Our target is Avd, a protein of a diversity-generating retroelement from Aliarcobacter. The site is a largely helical surface, with nonpolar and aromatic side chains set among charged ones.

The target sequence, possibly a single domain: MENRYFLIEKKIKDLISYINIYSKHLPKHEKYVLGEKLRRLSYEILELAITVNKKVFKKTDLTQLNIKHEILRQLVEVSYDLGYVDKVQRYHHLSLLIDELGKMIGSWIKKLPKSGEN

Our starting nanobody: EVQLVESGGGTVQPGGSLRLSCEVSGTIFSIFTMGWDRQAPGKQRELVATISSSDITRYADSVKGRFAISRDKDKNTVYLEMNNLKPEDTAVYYCDVLVRYLDSGSIDLSWGQGTQVTVSS

Modelled complex:
Amino acid sequence: MENRYFLIEKKIKDLISYINIYSKHLPKHEKYVLGEKLRRLSYEILELAITVNKKVFKKTDLTQLNIKHEILRQLVEVSYDLGYVDKVQRYHHLSLLIDELGKMIGSWIKKLPKSGEN
Amino acid sequence: EVQLVESGGGTVQPGGSLRLSCEVSGTIFSIFTMGWDRQAPGKQRELVATISSSDITRYADSVKGRFAISRDKDKNTVYLEMNNLKPEDTAVYYCDVLVRYLDSGSIDLSWGQGTQVTVSS
């Protein structure tokens, strides 16, 4: 039986790997601004997932994980809306990976006790 | 090396149906997402549909309700069922995939040569 955390960790690492490639295809100046922001955010998402897995009281950090995930989605969408992506397929495949992670985070949140519990 | 072979294109009348398939082969560890794009003469390439390894799908607004994407995980094959075809659907349809390459370990796109779909009366 696979651990929910193990699957989420694997998805985040795969996402980091592809974001590195995605960022290389941004316009030169955006590699150092938006590209760096995307990469940093993806690392922060991994750090938060690890933190949630190791802590007894998970709600605060899982909420932050969910926030960081939404910020990542929005910035990736900005890169597409501003015309920075040379091939639309790069955006659509990245967006789908982000959606998959979002569903996993949402499921993790639903498994937590409701307010006033651990 | 990764190869994508599209098939199933052809000429149909408006209201007709076609089923496209794309088989992925070569030196890959895994496939993360698969999709179909199309390009009509004089137009930019545009999304048609994508599907993830967990069966999350996305469709362009212009094909929702008419097209269905699916995959066969055992055969590394993605399908596009196209129903109620319109002249506006005339284009070269390209398969594309996000894969982890065996040799480098990196994750990147790969795409095929395309298959022609023509909808004319």
């Amino acid at each position: 039986m696979e651990n929910r955390y193990f699957l989420i960790e694997k998805k985040i690492k795969d996402l980091i790997s592809y974001i590195n490639i995605y960022s290389k295809h941004l316009p030169k100046h955006e590699k150092y601004v938006l590209g760096e922001k995307l990469r940093r955010l993806s690392y922060e998402i991994l750090e938060l997932a690890i933190t949630v897995n190791k802590k007894v009281f998970k709600k605060t950090d899982l909420t932050q994980l969910n926030i960081k995930h939404e910020i990542l989605r929005q910035l990736v969408e900005v890169s597409y809306d501003l015309g920075y992506v040379d091939k639309v397929q790069r955006y659509h495949h990245l967006s789908l990976l982000i959606d998959e992670l979002g569903k996993m985070i949402g499921s993790w949140i639903k498994k937590l006790p409701k307010s006033g519990e651990n | 090396e990764v190869q994508l072979v599209e098939s199933g294109g052809g000429t149909v009348q408006p209201g007709g149906s076609l089923r496209l398939s794309c088989e992925v082969s070569g030196t890959i560890f895994s496939i993360f997402t698969m999709g179909w794009d199309r390009q009509a003469p004089g137009k930019q390439r545009e999304l048609v549909a994508t599907i993830s390894s967990s069966d999350i799908t996305r469709y362009a607004d212009s094909v929702k309700g008419r097209f269905a994407i699916s995959r066969d995980k055992d055969k590394n094959t993605v399908y596009l069922e196209m129903n109620n075809l319109k002249p506006e659907d005339t284009a070269v349809y390209y398969c594309d995939v996000l894969v982890r390459y065996l040799d480098s370990g990196s994750i990147d796109l790969s795409w095929g040569q395309g298959t022609q779909v023509t909808v004319s009366s």

We number residues sequentially along each chain, without an antibody numbering scheme. Every structure and outcome here is a computed prediction, and none is a laboratory measurement. Each candidate is made from the running best and compared with it, and substitutions are always in the binder.

## Candidate 1

We begin with Ser53→Asp and Arg58→Glu in CDR2, plus Ser106→Arg in CDR3. Together they are predicted to boost binding, and all three carry forward. At position 53, a hydrogen bond to the target's Lys11 becomes a salt bridge, although its Glu100 is close. Position 58 gives up a salt bridge to the target's Asp99 and rests against that like charge and Leu96. Position 106 makes no lasting contact either way. We cannot yet divide the credit.

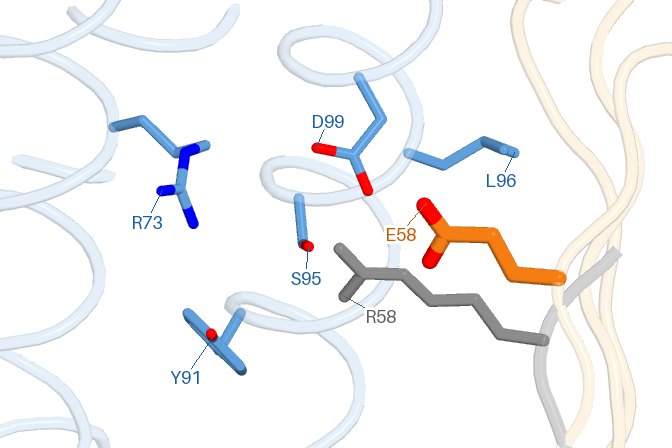
Arg58→Glu near Ser95, Leu96 and Asp99, with the old side chain gray, the new one orange and target residues blue. Only one of the repeated predictions is pictured each time, with dashes for its possible hydrogen bonds; the text counts only contacts that most of the models share.

## Candidate 2

With Arg100→Leu in CDR3, predicted affinity is much lower. In this model the arginine only grazes the target's Asp14 and Ser17, and leucine finds no steady partner. Such faint contacts hardly explain the drop, but arginine pairs with Asp14 in the starting design, so its charge may matter.

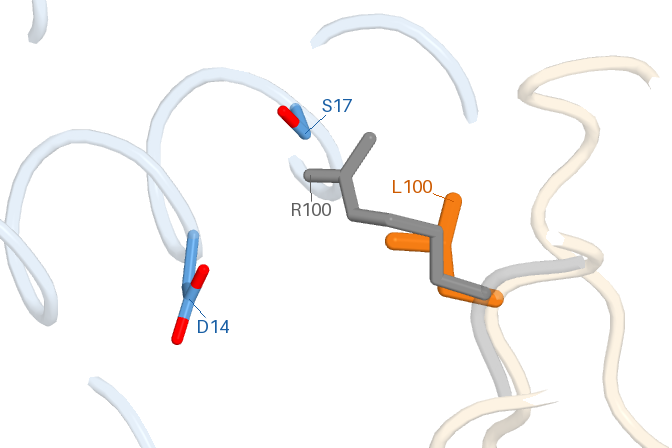
Arg100→Leu near the target's Asp14 and Ser17.

## Candidate 3

Next come Asp53→His, Asp96→Gln and Leu98→Ile, a set strongly disfavored by the calculation. The original residues pair with the target's Lys11, hydrogen-bond to its His93 and lie against its Tyr18, respectively. The model cannot place this variant reliably, so we have no new contacts to read and no single culprit.

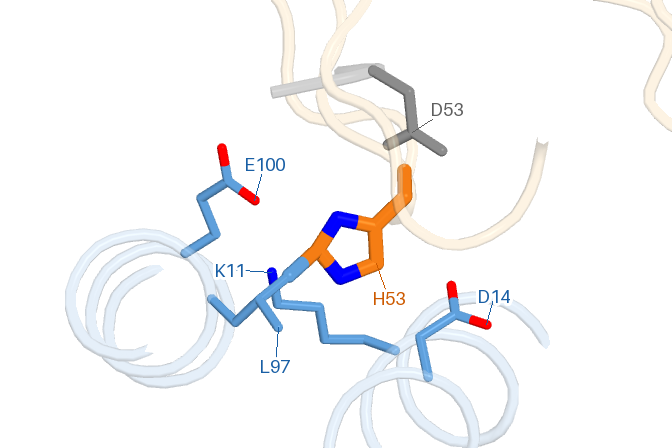
Asp53→His near the target's Lys11, Asp14 and Glu100.

## Candidate 4

Gly35→Pro, Ser52→Thr and Leu98→Ile together are predicted to diminish binding sharply. Gly35 of CDR1 sits just by the target's His93, Ser52 hydrogen-bonds to its Glu100, and Leu98 meets its Tyr18. Again the placement is uncertain. Proline might distort the strand, or the branched side chains might fit poorly.

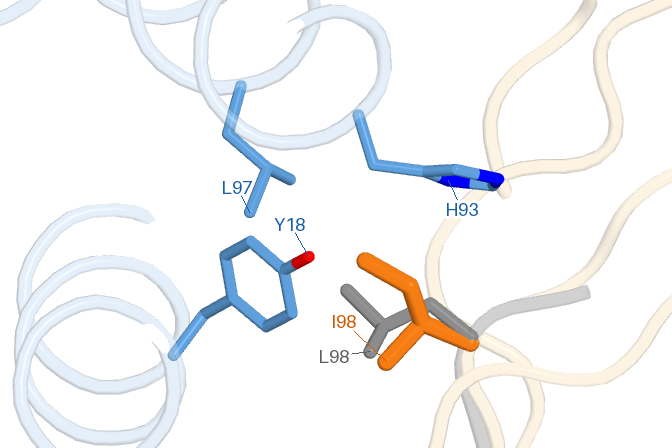
Leu98→Ile near the target's Tyr18, His93 and Leu97.

## Candidate 5

Phe32→Met in CDR1 is favored by the calculation and joins the running best. Both side chains lie against the target's Asp14, and the binder's Thr50 now reaches the target's Leu96. Perhaps flexible methionine lets the surfaces settle together better than a rigid ring does.

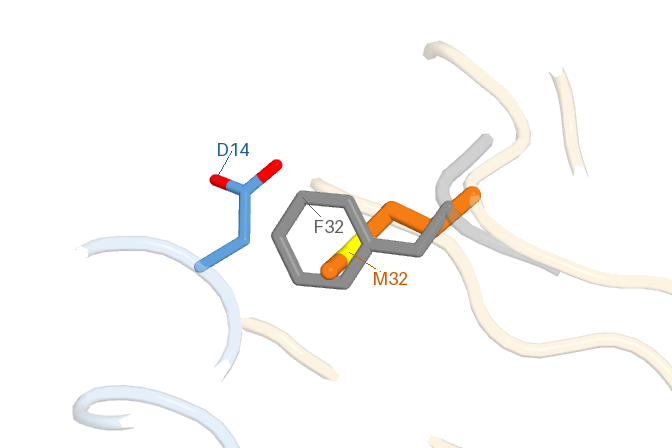
Phe32→Met beside the target's Asp14.

## Candidate 6

Arg100→Lys leaves predicted affinity about the same, so arginine stays. Here both residues form a salt bridge with the target's Asp14. Recall leucine at this position: the comparison suggests that positive charge matters more than the exact shape carrying it.

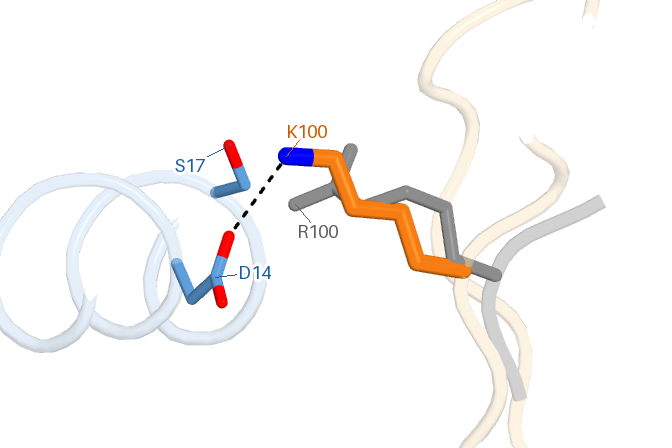
Arg100→Lys near the target's Asp14 and Ser17.

## Candidate 7

For Ser54→Val, Ile56→Asn and Arg100→Tyr, predicted affinity is far lower. Valine cannot keep serine's hydrogen bond to the target's Glu100. Asparagine makes one, but surrenders isoleucine's packing on that residue and Lys103. Tyrosine loses the salt bridge to the target's Asp14. Any of these losses could contribute.

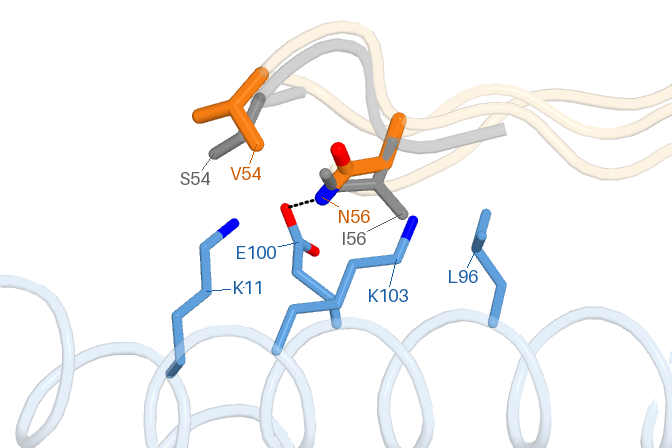
Ile56→Asn and Ser54→Val near the target's Lys11, Glu100 and Lys103.

## Candidate 8

The reversal Glu58→Arg makes little difference to predicted binding, and glutamate stays. Arginine regains its salt bridge to the target's Asp99 and hydrogen bond to Ser95, while both residues touch Leu96 and Asp99. An attractive charge pair, then, need not improve a design. This also suggests that the gain in candidate 1 comes from elsewhere.

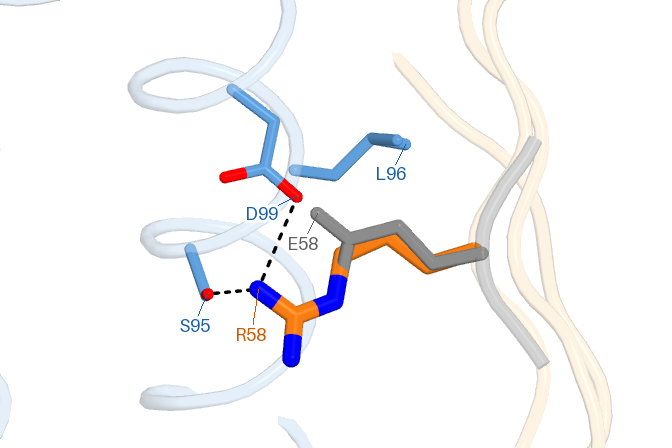
Glu58→Arg near the target's Ser95, Leu96 and Asp99.

## Candidate 9

The calculation heavily disfavors Thr33→Arg in CDR1. Threonine hydrogen-bonds to the target's His93 and nestles against Leu96 and Leu97. With arginine, no dependable binding arrangement emerges. A long, charged side chain probably cannot fit this snug, partly nonpolar spot.

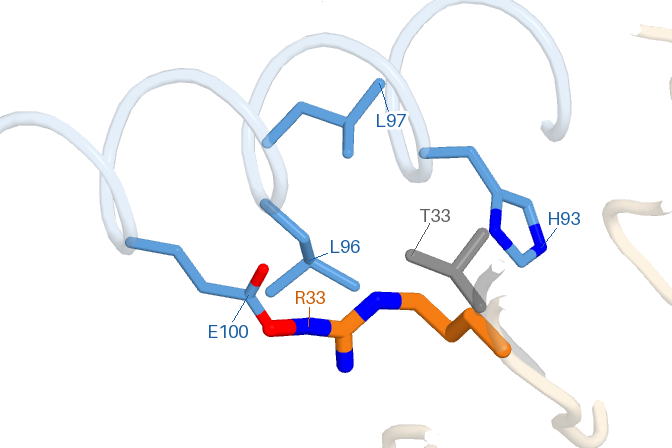
Thr33→Arg near the target's His93, Leu96 and Leu97.

## Candidate 10

Now take Ile56→Thr, Ile107→Leu and Leu109→Arg, which are predicted to diminish binding greatly. On the target, Ile56 covers Glu100 and Lys103, Ile107 covers Ser17 and Ile21, and Leu109 covers Gln89, Arg90 and His93. The new complex is too uncertain to interpret, though arginine at 109 could plausibly repel the target's Arg90.

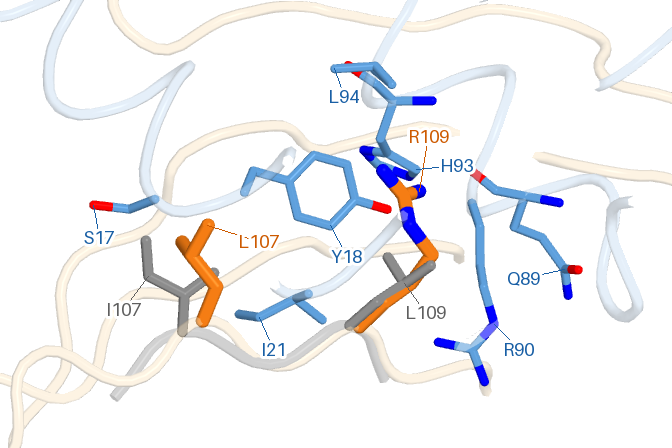
Ile107→Leu and Leu109→Arg, laid onto the earlier design's pose, near the target's Ser17, Ile21, Arg90 and His93.

## Candidate 11

Gly35→Arg gives much lower predicted affinity. Glycine only brushes the target's His93, whereas arginine presses on its His92. Some contacts appear elsewhere, but the binder's Arg45, Leu47 and Ser52 lose their packing on the target's Val88, His92 and Leu96. The added bulk seems to push the surfaces out of register.

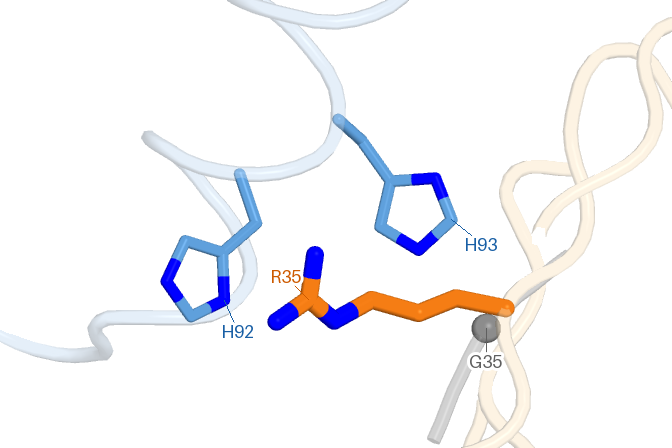
Gly35→Arg near the target's His92 and His93.

## Candidate 12

The combination of Met32→Gln, Glu58→Arg and Arg100→Glu is disfavored by the calculation. Glutamine barely reaches the target's Asp14, and arginine hydrogen-bonds to its Ser95. The new glutamate pairs with the target's Lys10 but sits near the like charge of Asp14. Since Glu58→Arg alone is neutral, suspicion falls on the other two substitutions.

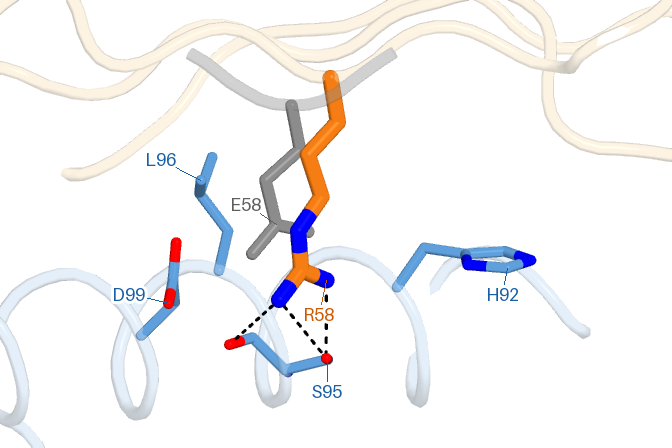
Glu58→Arg near the target's His92, Ser95 and Asp99.

## Candidate 13

With Ser52→Asp, Val97→Asn and Ile107→Leu, predicted affinity falls steeply. Beforehand, Ser52 hydrogen-bonds to the target's Glu100, Val97 skims its His93, and Ile107 lies on its Ser17 and Ile21. Afterward, the model finds no convincing placement. Aspartate facing glutamate is a plausible problem, but it is not tested alone.

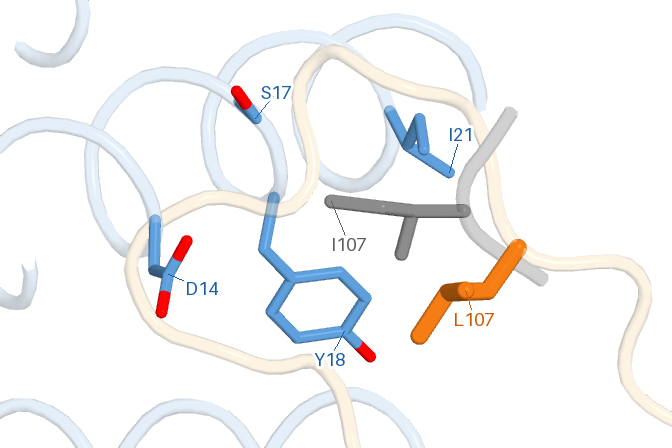
Ile107→Leu, laid onto the earlier design's pose, near the target's Ser17, Tyr18 and Ile21.

## Candidate 14

Ser54→Arg is strongly disfavored by the calculation. Serine hydrogen-bonds to the target's Glu100, and arginine might seem a natural partner for that acid. Yet the variant cannot be positioned with confidence. Space may be tight, and the target's Lys11 is also nearby.

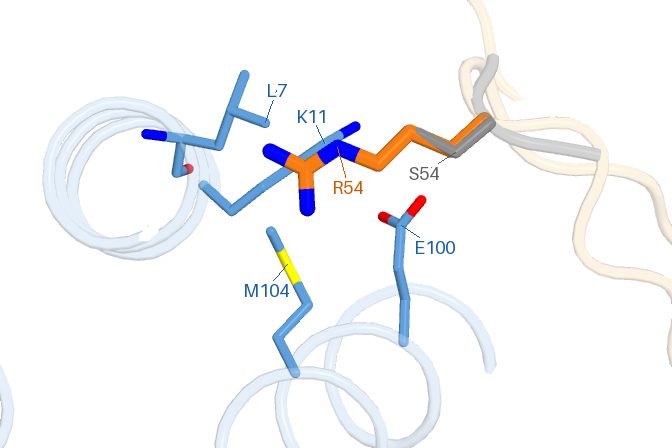
Arg in place of Ser54, laid onto the earlier design's pose, near the target's Leu7, Lys11 and Glu100.

## Candidate 15

In CDR3, Asp96→Tyr is predicted to diminish binding severely. Aspartate touches the target's Gln89 and hydrogen-bonds to its His93, while tyrosine leaves the complex poorly defined. Along with the glutamine tried earlier, this hints that a short hydrogen-bond acceptor fits best.

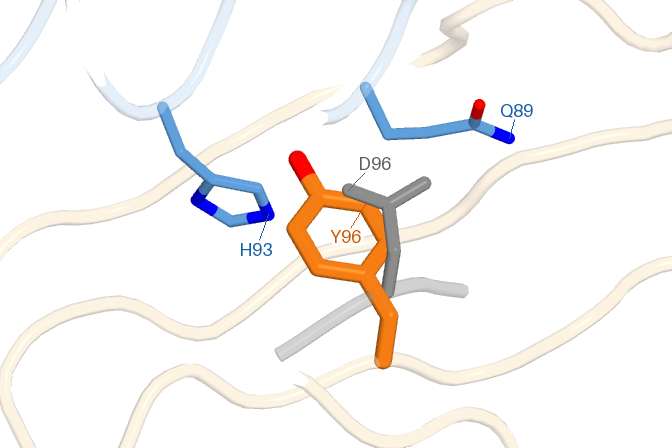
Asp96→Tyr near the target's Gln89 and His93.

## Candidate 16

Ile56→Phe in CDR2 is predicted to boost binding, and we keep it. Isoleucine lies on the target's Glu100 and Lys103, and the ring extends that coverage to Leu96 and Asp99. Charged side chains have nonpolar stems, which probably offer the ring a surface. Meanwhile the binder's Ser54 switches its hydrogen bond from the target's Glu100 to Lys11.

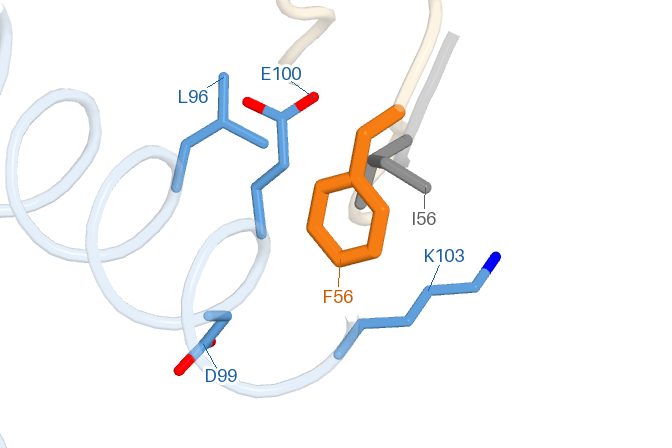
Ile56→Phe near the target's Leu96, Asp99, Glu100 and Lys103.

## Candidate 17

Next door, Thr57→Val leaves predicted affinity essentially unchanged, and threonine stays. These similarly shaped residues both scarcely reach the target's Leu96, so exchanging a hydroxyl for a methyl probably alters little at the interface.

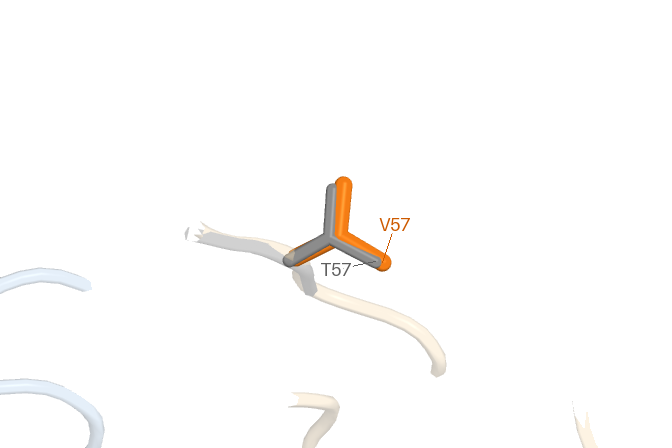
Thr57→Val, with no target residue close enough to be drawn.

## Candidate 18

For the reversal Asp53→Ser, predicted affinity is far lower. Aspartate by now forms salt bridges with the target's Lys10 and Lys11, despite its Asp14 nearby. Serine cannot supply that charge, and the model loses confidence in the complex. The starting design does accommodate serine, so this dependence may reflect the other substitutions now present.

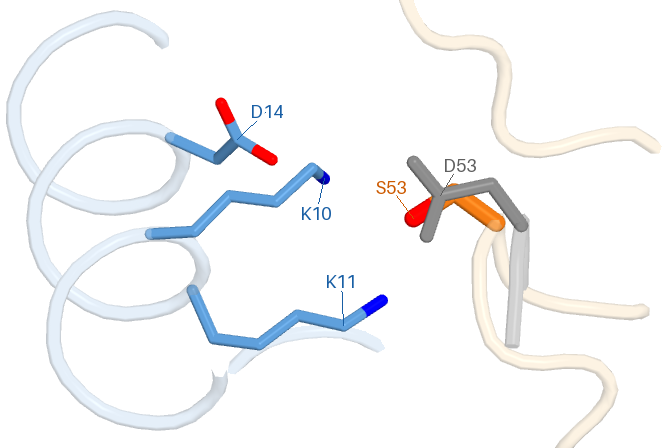
Asp53→Ser, laid onto the earlier design's pose, near the target's Lys10, Lys11 and Asp14.

## The design and its target

The overall best is candidate 16, carrying Phe32→Met, Ser53→Asp, Ile56→Phe, Arg58→Glu and Ser106→Arg. Its interface is confidently modelled, and its predicted affinity is much higher than that of the start.

Its sequence: EVQLVESGGGTVQPGGSLRLSCEVSGTIFSIMTMGWDRQAPGKQRELVATISDSDFTEYADSVKGRFAISRDKDKNTVYLEMNNLKPEDTAVYYCDVLVRYLDSGRIDLSWGQGTQVTVSS

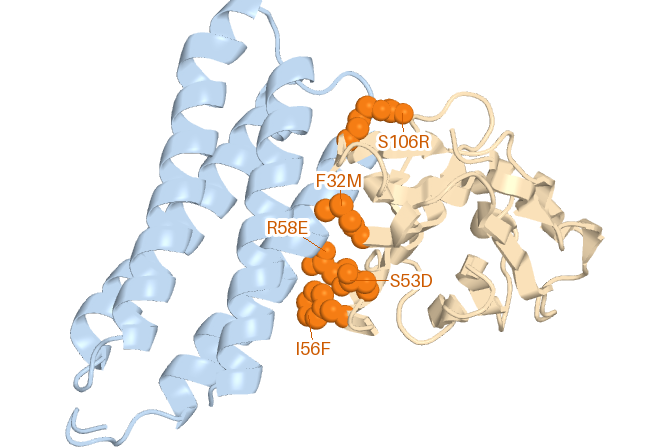
The whole final complex, with the target pale blue, the binder pale orange and side chains that differ from the start as orange spheres.

So what does this target want? The predictions favor an acid at binder position 53, facing the target's Lys10 and Lys11, and a positive charge at binder position 100, facing its Asp14. They favor methionine at 32 and an aromatic ring at 56, spread over the target's surface from Leu96 to Lys103.

They also favor keeping the binder's small residues: Thr33, Gly35 and Asp96 around the target's His93, and Ser52 and Ser54 near its Glu100 and Lys11. The binder's Leu98, Ile107 and Leu109 supply nonpolar packing and look worth keeping, although they and Ser52 are changed only in combinations. Positions 57 and 58 tolerate the alternatives tried, and Arg106 has no demonstrated role.

Above all, the predictions argue against putting bulky side chains at binder positions 33, 35, 54 or 96, and against removing the charges at 53 and 100.